# Designing a minibinder for a Chloroflexota cyclic nucleotide-binding domain-containing protein

The target was a cyclic nucleotide-binding domain-containing protein from a Chloroflexota bacterium.

Target sequence: MTVLRDDVIGLLTASPLFAGIGRGELRQIADQLEEQHYLAGHRILTEGMSGIEFFLVVEGEAAVESGGRTVATLGPGDFFGEVAALDHGPRTATVRATSALRCLTLPNGALMGFLLDHPRFALNMLHASVRRFKAAMTSAPVAAAADGGG

Starting binder: DRLRRLLHRLLRRLIEYFRYMAAAMQRLEALQRQARASSDSEESRDIFRQFRRAFDEYLRWEDRFERAEREFRRAARR

The two are predicted to dock like this:
Amino acid sequence: MTVLRDDVIGLLTASPLFAGIGRGELRQIADQLEEQHYLAGHRILTEGMSGIEFFLVVEGEAAVESGGRTVATLGPGDFFGEVAALDHGPRTATVRATSALRCLTLPNGALMGFLLDHPRFALNMLHASVRRFKAAMTSAPVAAAADGGG
Amino acid sequence: DRLRRLLHRLLRRLIEYFRYMAAAMQRLEALQRQARASSDSEESRDIFRQFRRAFDEYLRWEDRFERAEREFRRAARR
């Protein structure tokens, strides 16, 4: 128990999402997280399916797939599953482990309460998610807007 | 305690705006896929009109999110 909690705390302090969070709060957070492991090739989330767990990658790599295409790669310090966890809608992308993958997870439905209880983490997470939206819009402009070909 | 309740309200607002941004992003992605699949120029024009409207919606929510973020940071410094 103590050894497992210390390992998790170490993993959290390495992640920028926990920047500015004190040791006591990190211990509270560590008590709420569960560890999950996945083999390479395992599909953790499937686009369109139900599920509202939130995942933080602490070791390994995963691919985000949409419409059969890889649209992002996730590594240690990255997270996924936040959109469905917050809006209680279907998963918006498929996430597949591309190596042995170690994640820390929040139980179903826990993300909203967790963010309200840990506002510095919440701000860090939301800001990172918005940056990902901005990057997606910048790199994928409306190319077929050339409808004015006439 | 009054400060704590204020920060909670601001955070809920940030999360709400984030949800709307995410929904708009999903619509934009769906419209992009439809545009790639379309070979009819009239259909394509309609798809891009919808895309422009969804893009404007996203930008409006992003602006609100950024303003609320600044408000949160100011309140948290107290």
């Amino acid at each position: 128990m103590t050894v497992l909690r210390d390992d998790v705390i170490g993993l959290l302090t390495a992640s920028p999402l926990f920047a500015g969070i004190g040791r006591g709060e990190l211990r509270q957070i560590a008590d709420q997280l569960e560890e999950q492991h996945y083999l390479a090739g395992h599909r953790i989330l499937t686009e369109g399916m139900s599920g509202i767990e939130f995942f933080l990658v602490v070791e390994g790599e995963a691919a985000v797939e949409s419409g059969g295409r890889t649209v992002a790669t996730l590594g240690p310090g990255d997270f996924f599953g936040e959109v469905a966890a917050l809006d209680h809608g279907p998963r918006t992308a498929t996430v597949r482990a591309t190596s042995a993958l170690r994640c820390l997870t929040l139980p179903n439905g826990a993300l909203m309460g967790f963010l309200l209880d840990h506002p510095r983490f919440a701000l860090n997470m939301l800001h990172a998610s918005v940056r990902r939206f901005k990057a997606a819009m910048t790199s994928a402009p409306v190319a077929a807007a050339a409808d004015g070909g006439g | 305690d009054r400060l704590r309740r204020l920060l909670h309200r601001l955070l809920r607002r940030l999360i709400e705006y984030f949800r709307y941004m995410a929904a708009a992003m999903q619509r934009l992605e769906a419209l992009q896929r439809q545009a790639r699949a379309s070979s009819d120029s009239e259909e394509s024009r309609d798809i891009f009109r919808q895309f422009r409207r969804a893009f404007d919606e996203y930008l409006r929510w992003e602006d609100r999110f950024e303003r609320a973020e600044r408000e949160f940071r100011r309140a948290a410094r107290r």

All structures and binding changes below were predicted by a computer model, not measured.

## Trial 1: A to K at position 22, Y to F at position 58

These substitutions were predicted to diminish binding sharply. In the binder's first helix, K22 gained a salt bridge to target D87 but lost the contact alanine had made with target F133. In the second helix, F58 also left F133. The new charge pair apparently could not replace that hydrophobic packing, so the starting design remained the reference.

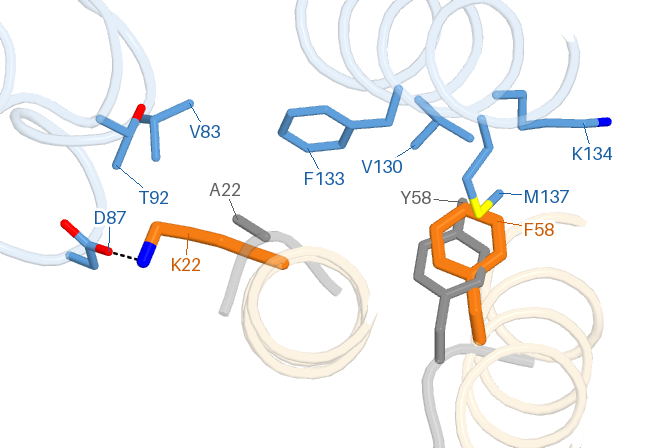
A to K at position 22 and Y to F at position 58 near target V83, D87 and F133, with old side chains gray, new ones orange and target residues blue. Only one of the repeated predictions is pictured each time, with dashes for its possible hydrogen bonds; the discussion ignores those that don't recur across predictions.

## Trial 2: M to R at position 21, F to I at position 51

Predicted binding fell steeply, and the pair was dropped. Binder M21 had rested against target V130 and F133, and binder F51 against target V142. The variant could not be placed reliably, so its contacts are unknown. Putting a charge against a nonpolar patch was one plausible cause.

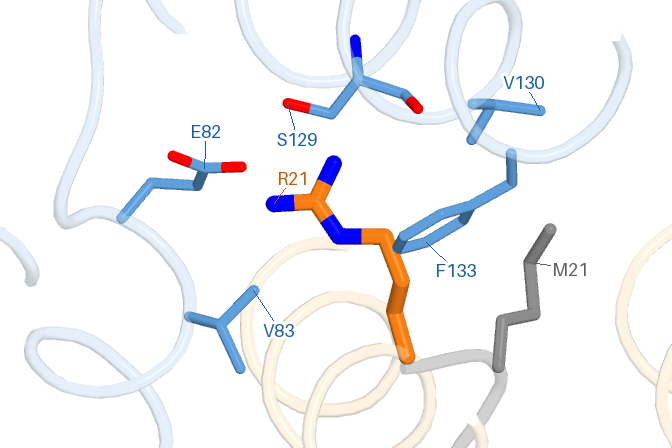
M to R at position 21, overlaid on the earlier pose, near target V130 and F133.

## Trial 3: R to F at position 12, L to F at position 14

Binding was predicted to stay about level. Binder L14 had only grazed the target, whereas F14 reached target V83, L86, L126 and V130. However, the binder shifted, its F12 lost arginine's contact with target L116, and its L11 left target P119 and A122. Gains and losses may have cancelled, and the reference stood.

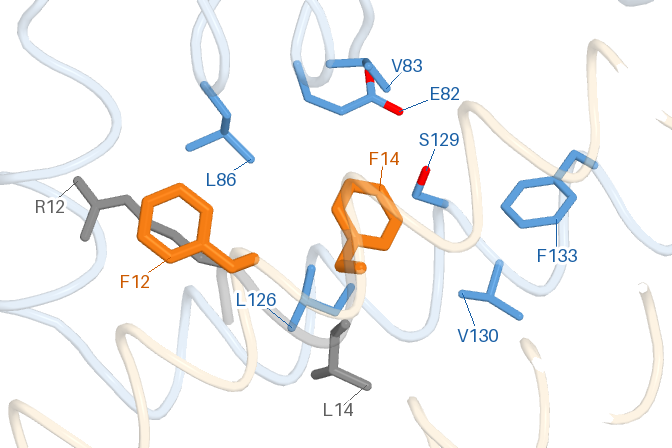
L to F at position 14 and R to F at position 12 near target L86 and L126, with the old binder overlaid on the new pose.

## Trial 4: R to E at position 19, F to L at position 48

This pair was predicted to diminish binding greatly and was discarded. Binder R19 had lain against target L86 and D87, but E19 only brushed L86, perhaps repelled by the aspartate. Binder L48 also lost phenylalanine's contacts with target V142 and A145.

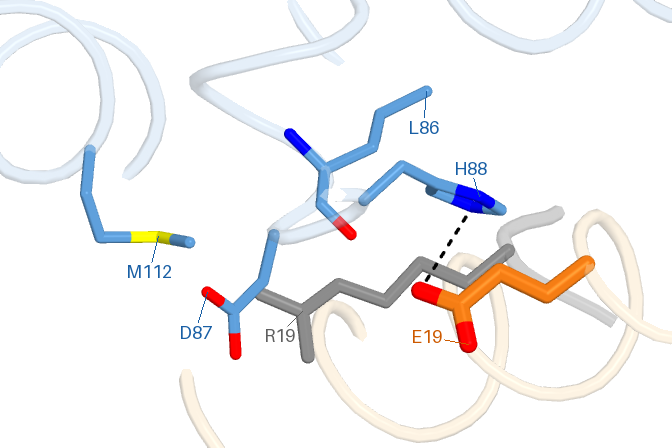
R to E at position 19 near target L86 and D87.

## Trial 5: R to G at position 12, Q to L at position 26

A large drop in binding was predicted, leaving the reference unchanged. Binder L26 touched target T92 just as glutamine had, while G12 gave up target L116. Since losing that contact had been tolerated in trial 3, glycine's tendency to loosen helices was a possible explanation, though the leucine could also have contributed.

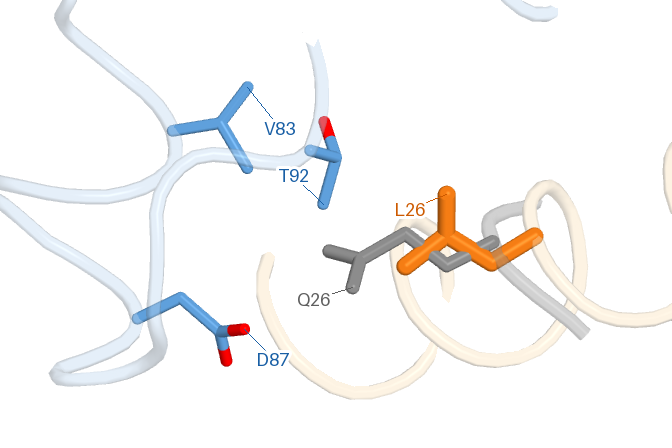
Q to L at position 26 near target T92.

## Trial 6: R to E at position 33, F to Y at position 51

Predicted binding hardly moved, and neither substitution was kept. Binder position 33 only skimmed the target with either charge. Binder Y51 preserved the ring's contact with target V142 and added A143, apparently to little effect.

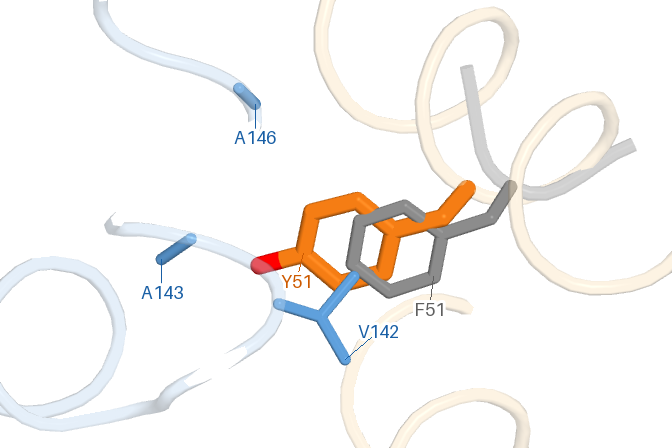
F to Y at position 51 near target V142 and A143.

## Trial 7: R to F at position 12, I to M at position 15

No clear change in binding was predicted, so the reference stayed. This time binder F12 held on to target L116. Binder M15 touched only target M112, whereas isoleucine had also reached L86 and L115, suggesting some latitude in how this hydrophobic spot was filled.

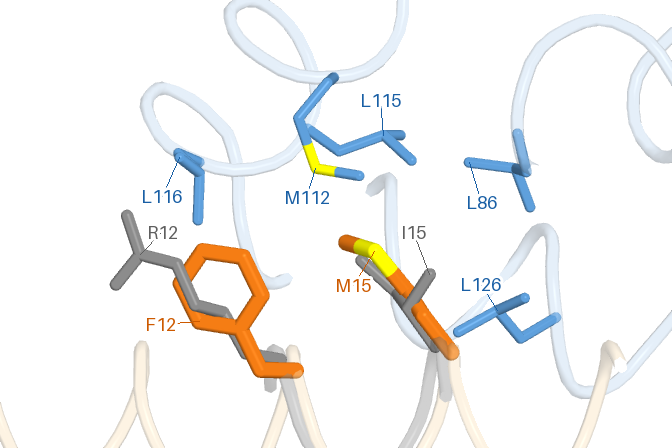
I to M at position 15 and R to F at position 12 near target M112 and L116.

## Trial 8: L to F at position 11, R to P at position 45

Together these were predicted to diminish binding severely and were set aside. Binder F11 traded target L116 and P119 for M112, L115 and L126, while binder I15 lost M112 and L115, as though crowded out. Position 45 made no lasting contact, but proline could have disrupted the binder's second helix.

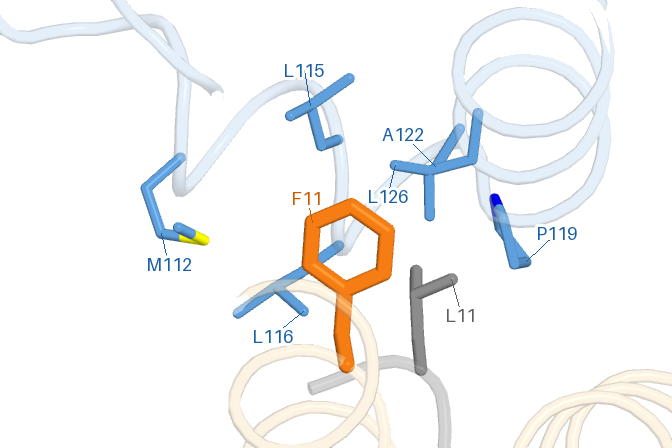
L to F at position 11 near target M112, L115 and L126.

## Trial 9: A to I at position 22, L to R at position 28

The pair was predicted to boost binding and became the new reference. The binder shifted, and its I22 lay against target T92 and F133, where alanine had touched V83 and F133. A larger, branched hydrophobic side chain probably filled this space better. Binder R28 lost leucine's faint contact with target M137, though its contribution was not tested separately.

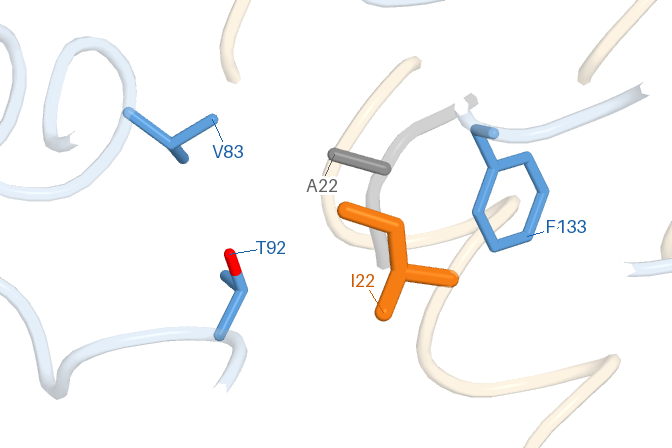
A to I at position 22 near target V83, T92 and F133.

## Trial 10: L to V at position 11, L to M at position 14

Another boost in binding was predicted, and both substitutions were carried forward. In a shifted pose, binder V11 kept target L115 and L116 and exchanged M112 for P119 and A122. Binder M14 added target L123 to leucine's contact with L126, and binder I15 regained target M112 and L115. A smaller side chain beside a more flexible one may have let the helix settle more snugly.

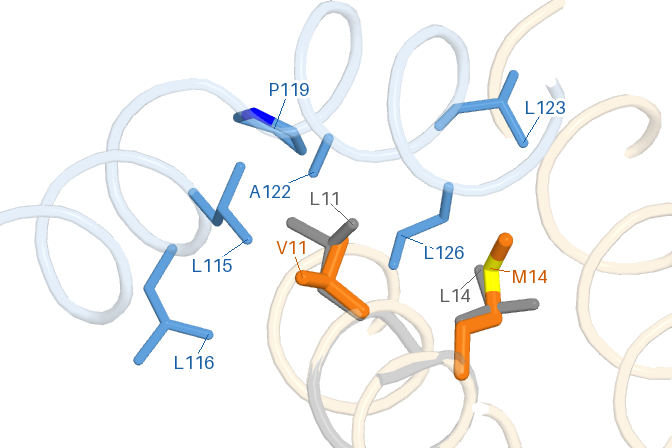
L to V at position 11 and L to M at position 14 near target P119, A122 and L123, with the old binder overlaid on the new pose.

## Trial 11: R to K at position 36, F to Y at position 55

These left predicted binding essentially unchanged and were not adopted. Binder position 36 had no lasting target contact before or after. Binder Y55 lost phenylalanine's contact with target M137, which suggested that this contact was dispensable.

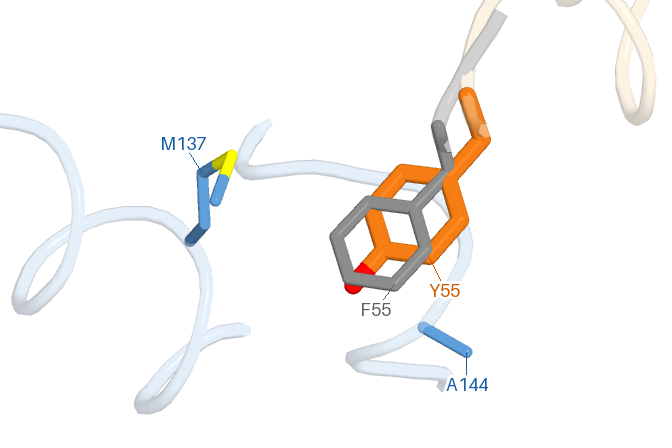
F to Y at position 55 near target M137.

## Trial 12: R to I at position 19, A to S at position 76

Binding was predicted to be much the same, and the reference held. Binder I19 kept arginine's contact with target D87 and added L86, so a positive charge seemed unnecessary here. Binder S76 turned a faint contact with target R120 into a hydrogen bond, without evident benefit.

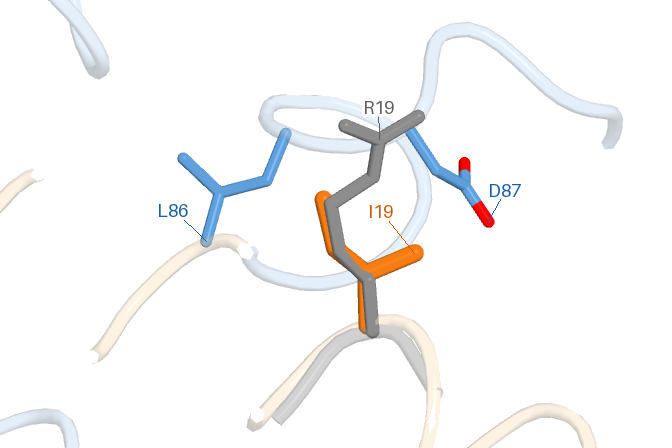
R to I at position 19 near target L86 and D87.

## Trial 13: F to K at position 18, S to Q at position 44

This combination was predicted to diminish binding heavily and was dropped. Binder F18 had nestled among target residues including L86, L126, V130 and F133. K18 formed a salt bridge with target E82 and a hydrogen bond with S129, but lost much of that packing and approached the like-charged R132. The binder also shifted. As position 44 stayed clear of the target, losing the ring was the likelier cause.

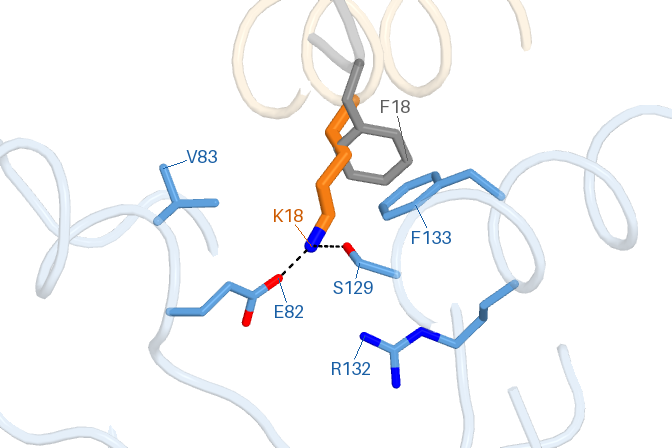
F to K at position 18 near target E82, S129 and R132, with the old binder overlaid on the new pose.

## Trial 14: M to L at position 25, A to V at position 35

The predicted effect on binding was negligible, so neither was retained. Binder L25 added target F133 to methionine's contact with M137, and binder V35 newly reached target A145. Extra contacts alone did not make a better design.

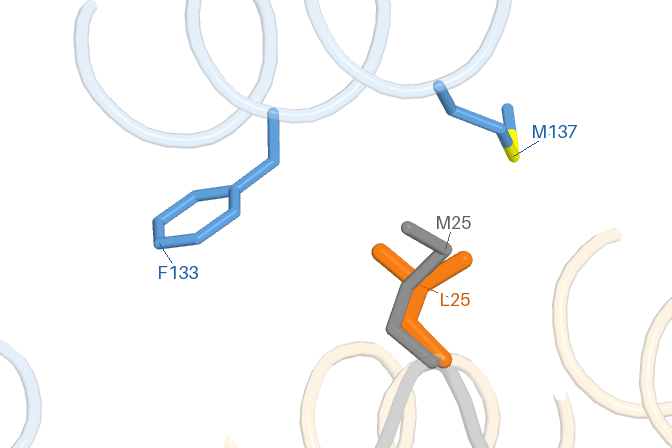
M to L at position 25 near target F133 and M137.

## Trial 15: Q to R at position 26, F to A at position 48

These substitutions were predicted to boost binding and gave the next reference. Binder Q26 had only grazed target T92. R26 formed a salt bridge with target D87, lay along the G89 and P90 loop, and hydrogen-bonded to the P90 backbone. Binder position 48 had no lasting contact before or after, so arginine's reach and charge were the more likely source of the gain.

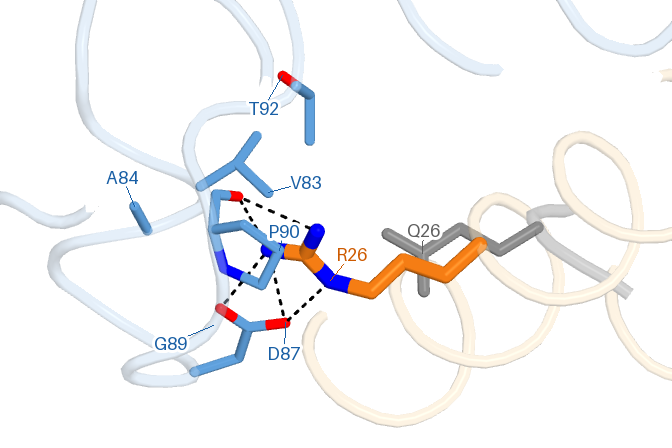
Q to R at position 26 near target D87, G89 and P90.

## Trial 16: E to Q at position 29, R to E at position 53

Predicted binding held steady, as did the reference. Neither binder position engaged the target with its old or new side chain, which probably explained why the charge changes mattered so little.

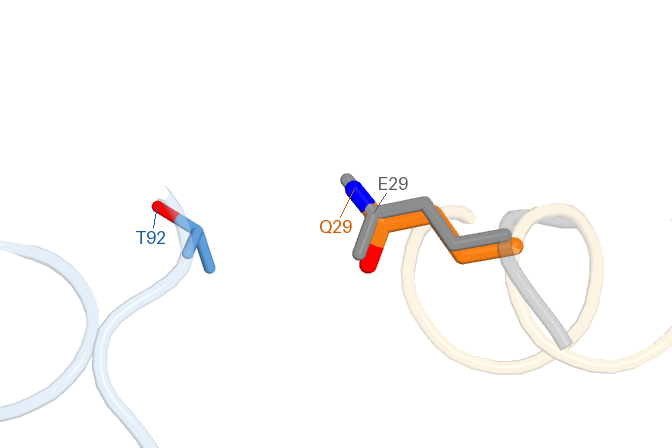
E to Q at position 29 near target T92.

## Trial 17: I to L at position 22, E to D at position 69

Binding was predicted to diminish substantially, and the variant was discarded. Binder L22 still touched target V83, D87 and F133, and binder D69 kept target L123 and the hydrogen bond to H127. Those contacts did not explain the drop. Binder R26 did lose its hold on target G89 and P90, so a subtle change in shape may have unsettled its neighbour.

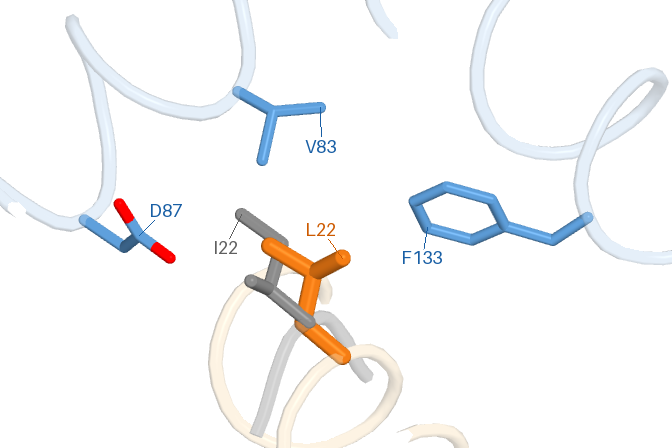
I to L at position 22 near target V83, D87 and F133.

## Trial 18: L to I at position 7, E to G at position 66

No appreciable change in binding was predicted, and the reference was kept. Binder I7 met target P119 as leucine had. Binder G66 gave up only a marginal contact with target K134, and glycine was apparently tolerated here.

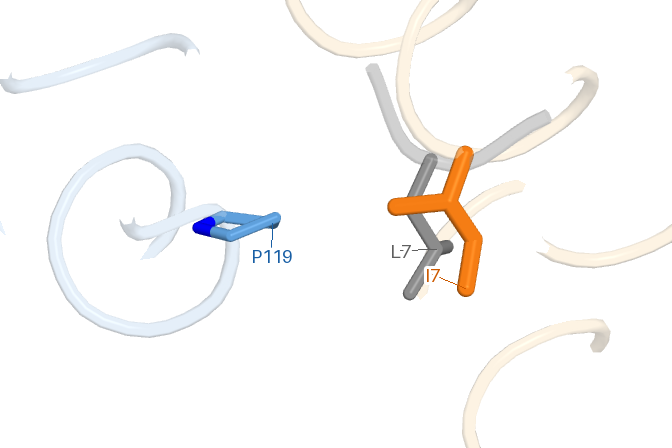
L to I at position 7 near target P119.

## Trial 19: R to Y at position 19, M to Y at position 21

The two tyrosines were predicted to diminish binding strongly and were not kept. Binder Y19 retained the hydrogen bond to the target L86 backbone. Binder Y21 added target F133 to methionine's contact with V130, plus hydrogen bonds to the V130 and K134 backbone. However, the binder shifted and its Y58 lost target F133 and M137, suggesting that the added bulk disturbed the fit.

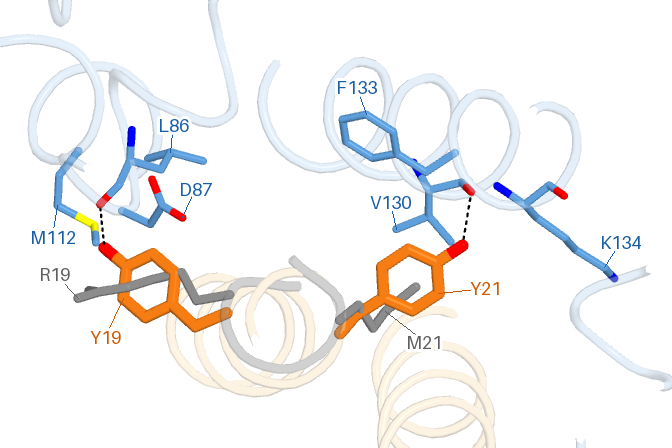
R to Y at position 19 and M to Y at position 21 near target L86, V130 and F133.

## The final design

The best design came from trial 15 and also carried the substitutions from trials 9 and 10. It was predicted to bind far better than the start, with a confidently modelled interface.

Final binder: DRLRRLLHRLVRRMIEYFRYMIAAMRRREALQRQARASSDSEESRDIARQFRRAFDEYLRWEDRFERAEREFRRAARR

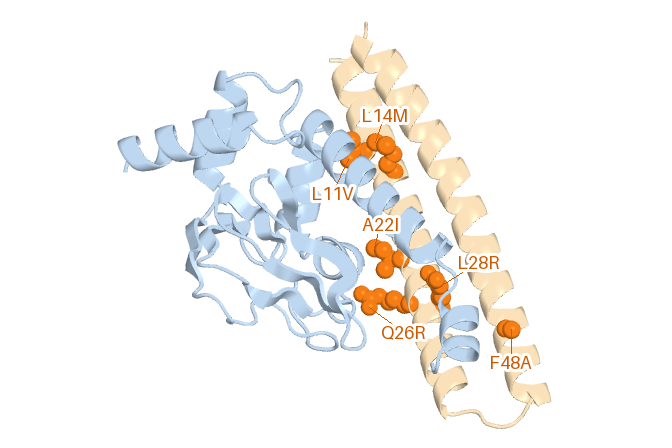
The final complex, with the target pale blue, the binder pale orange and side chains that differ from the start as orange spheres.

## What this target wants from a binder

The predictions favored a well-fitted hydrophobic face on the binder's first helix. That meant a small V11 against target L115, L116, P119 and A122, a flexible M14 against L123 and L126, and I15 against M112 and L115. Binder F18 supplied a ring among target L86, L126, V130 and F133, while binder M21, I22 and M25 covered the target's V83, V130, F133 and M137.

At the edge, the predictions favored a long, positive R26 reaching target D87 and the neighbouring loop. The binder's second helix added the rings of Y58, F65 and F72 along the target surface from M137 to P119, and E69 hydrogen-bonded to target H127.

Because substitutions came in pairs, individual effects remain inferences. Still, the predictions argued against positive charges at binder positions 18, 21 and 22, an acid at 19, bulky rings at 11 and 21, glycine at 12 and proline at 45. Even leucine at 22 called for caution, and new salt bridges or hydrogen bonds did not rescue predicted binding when the hydrophobic fit was disturbed.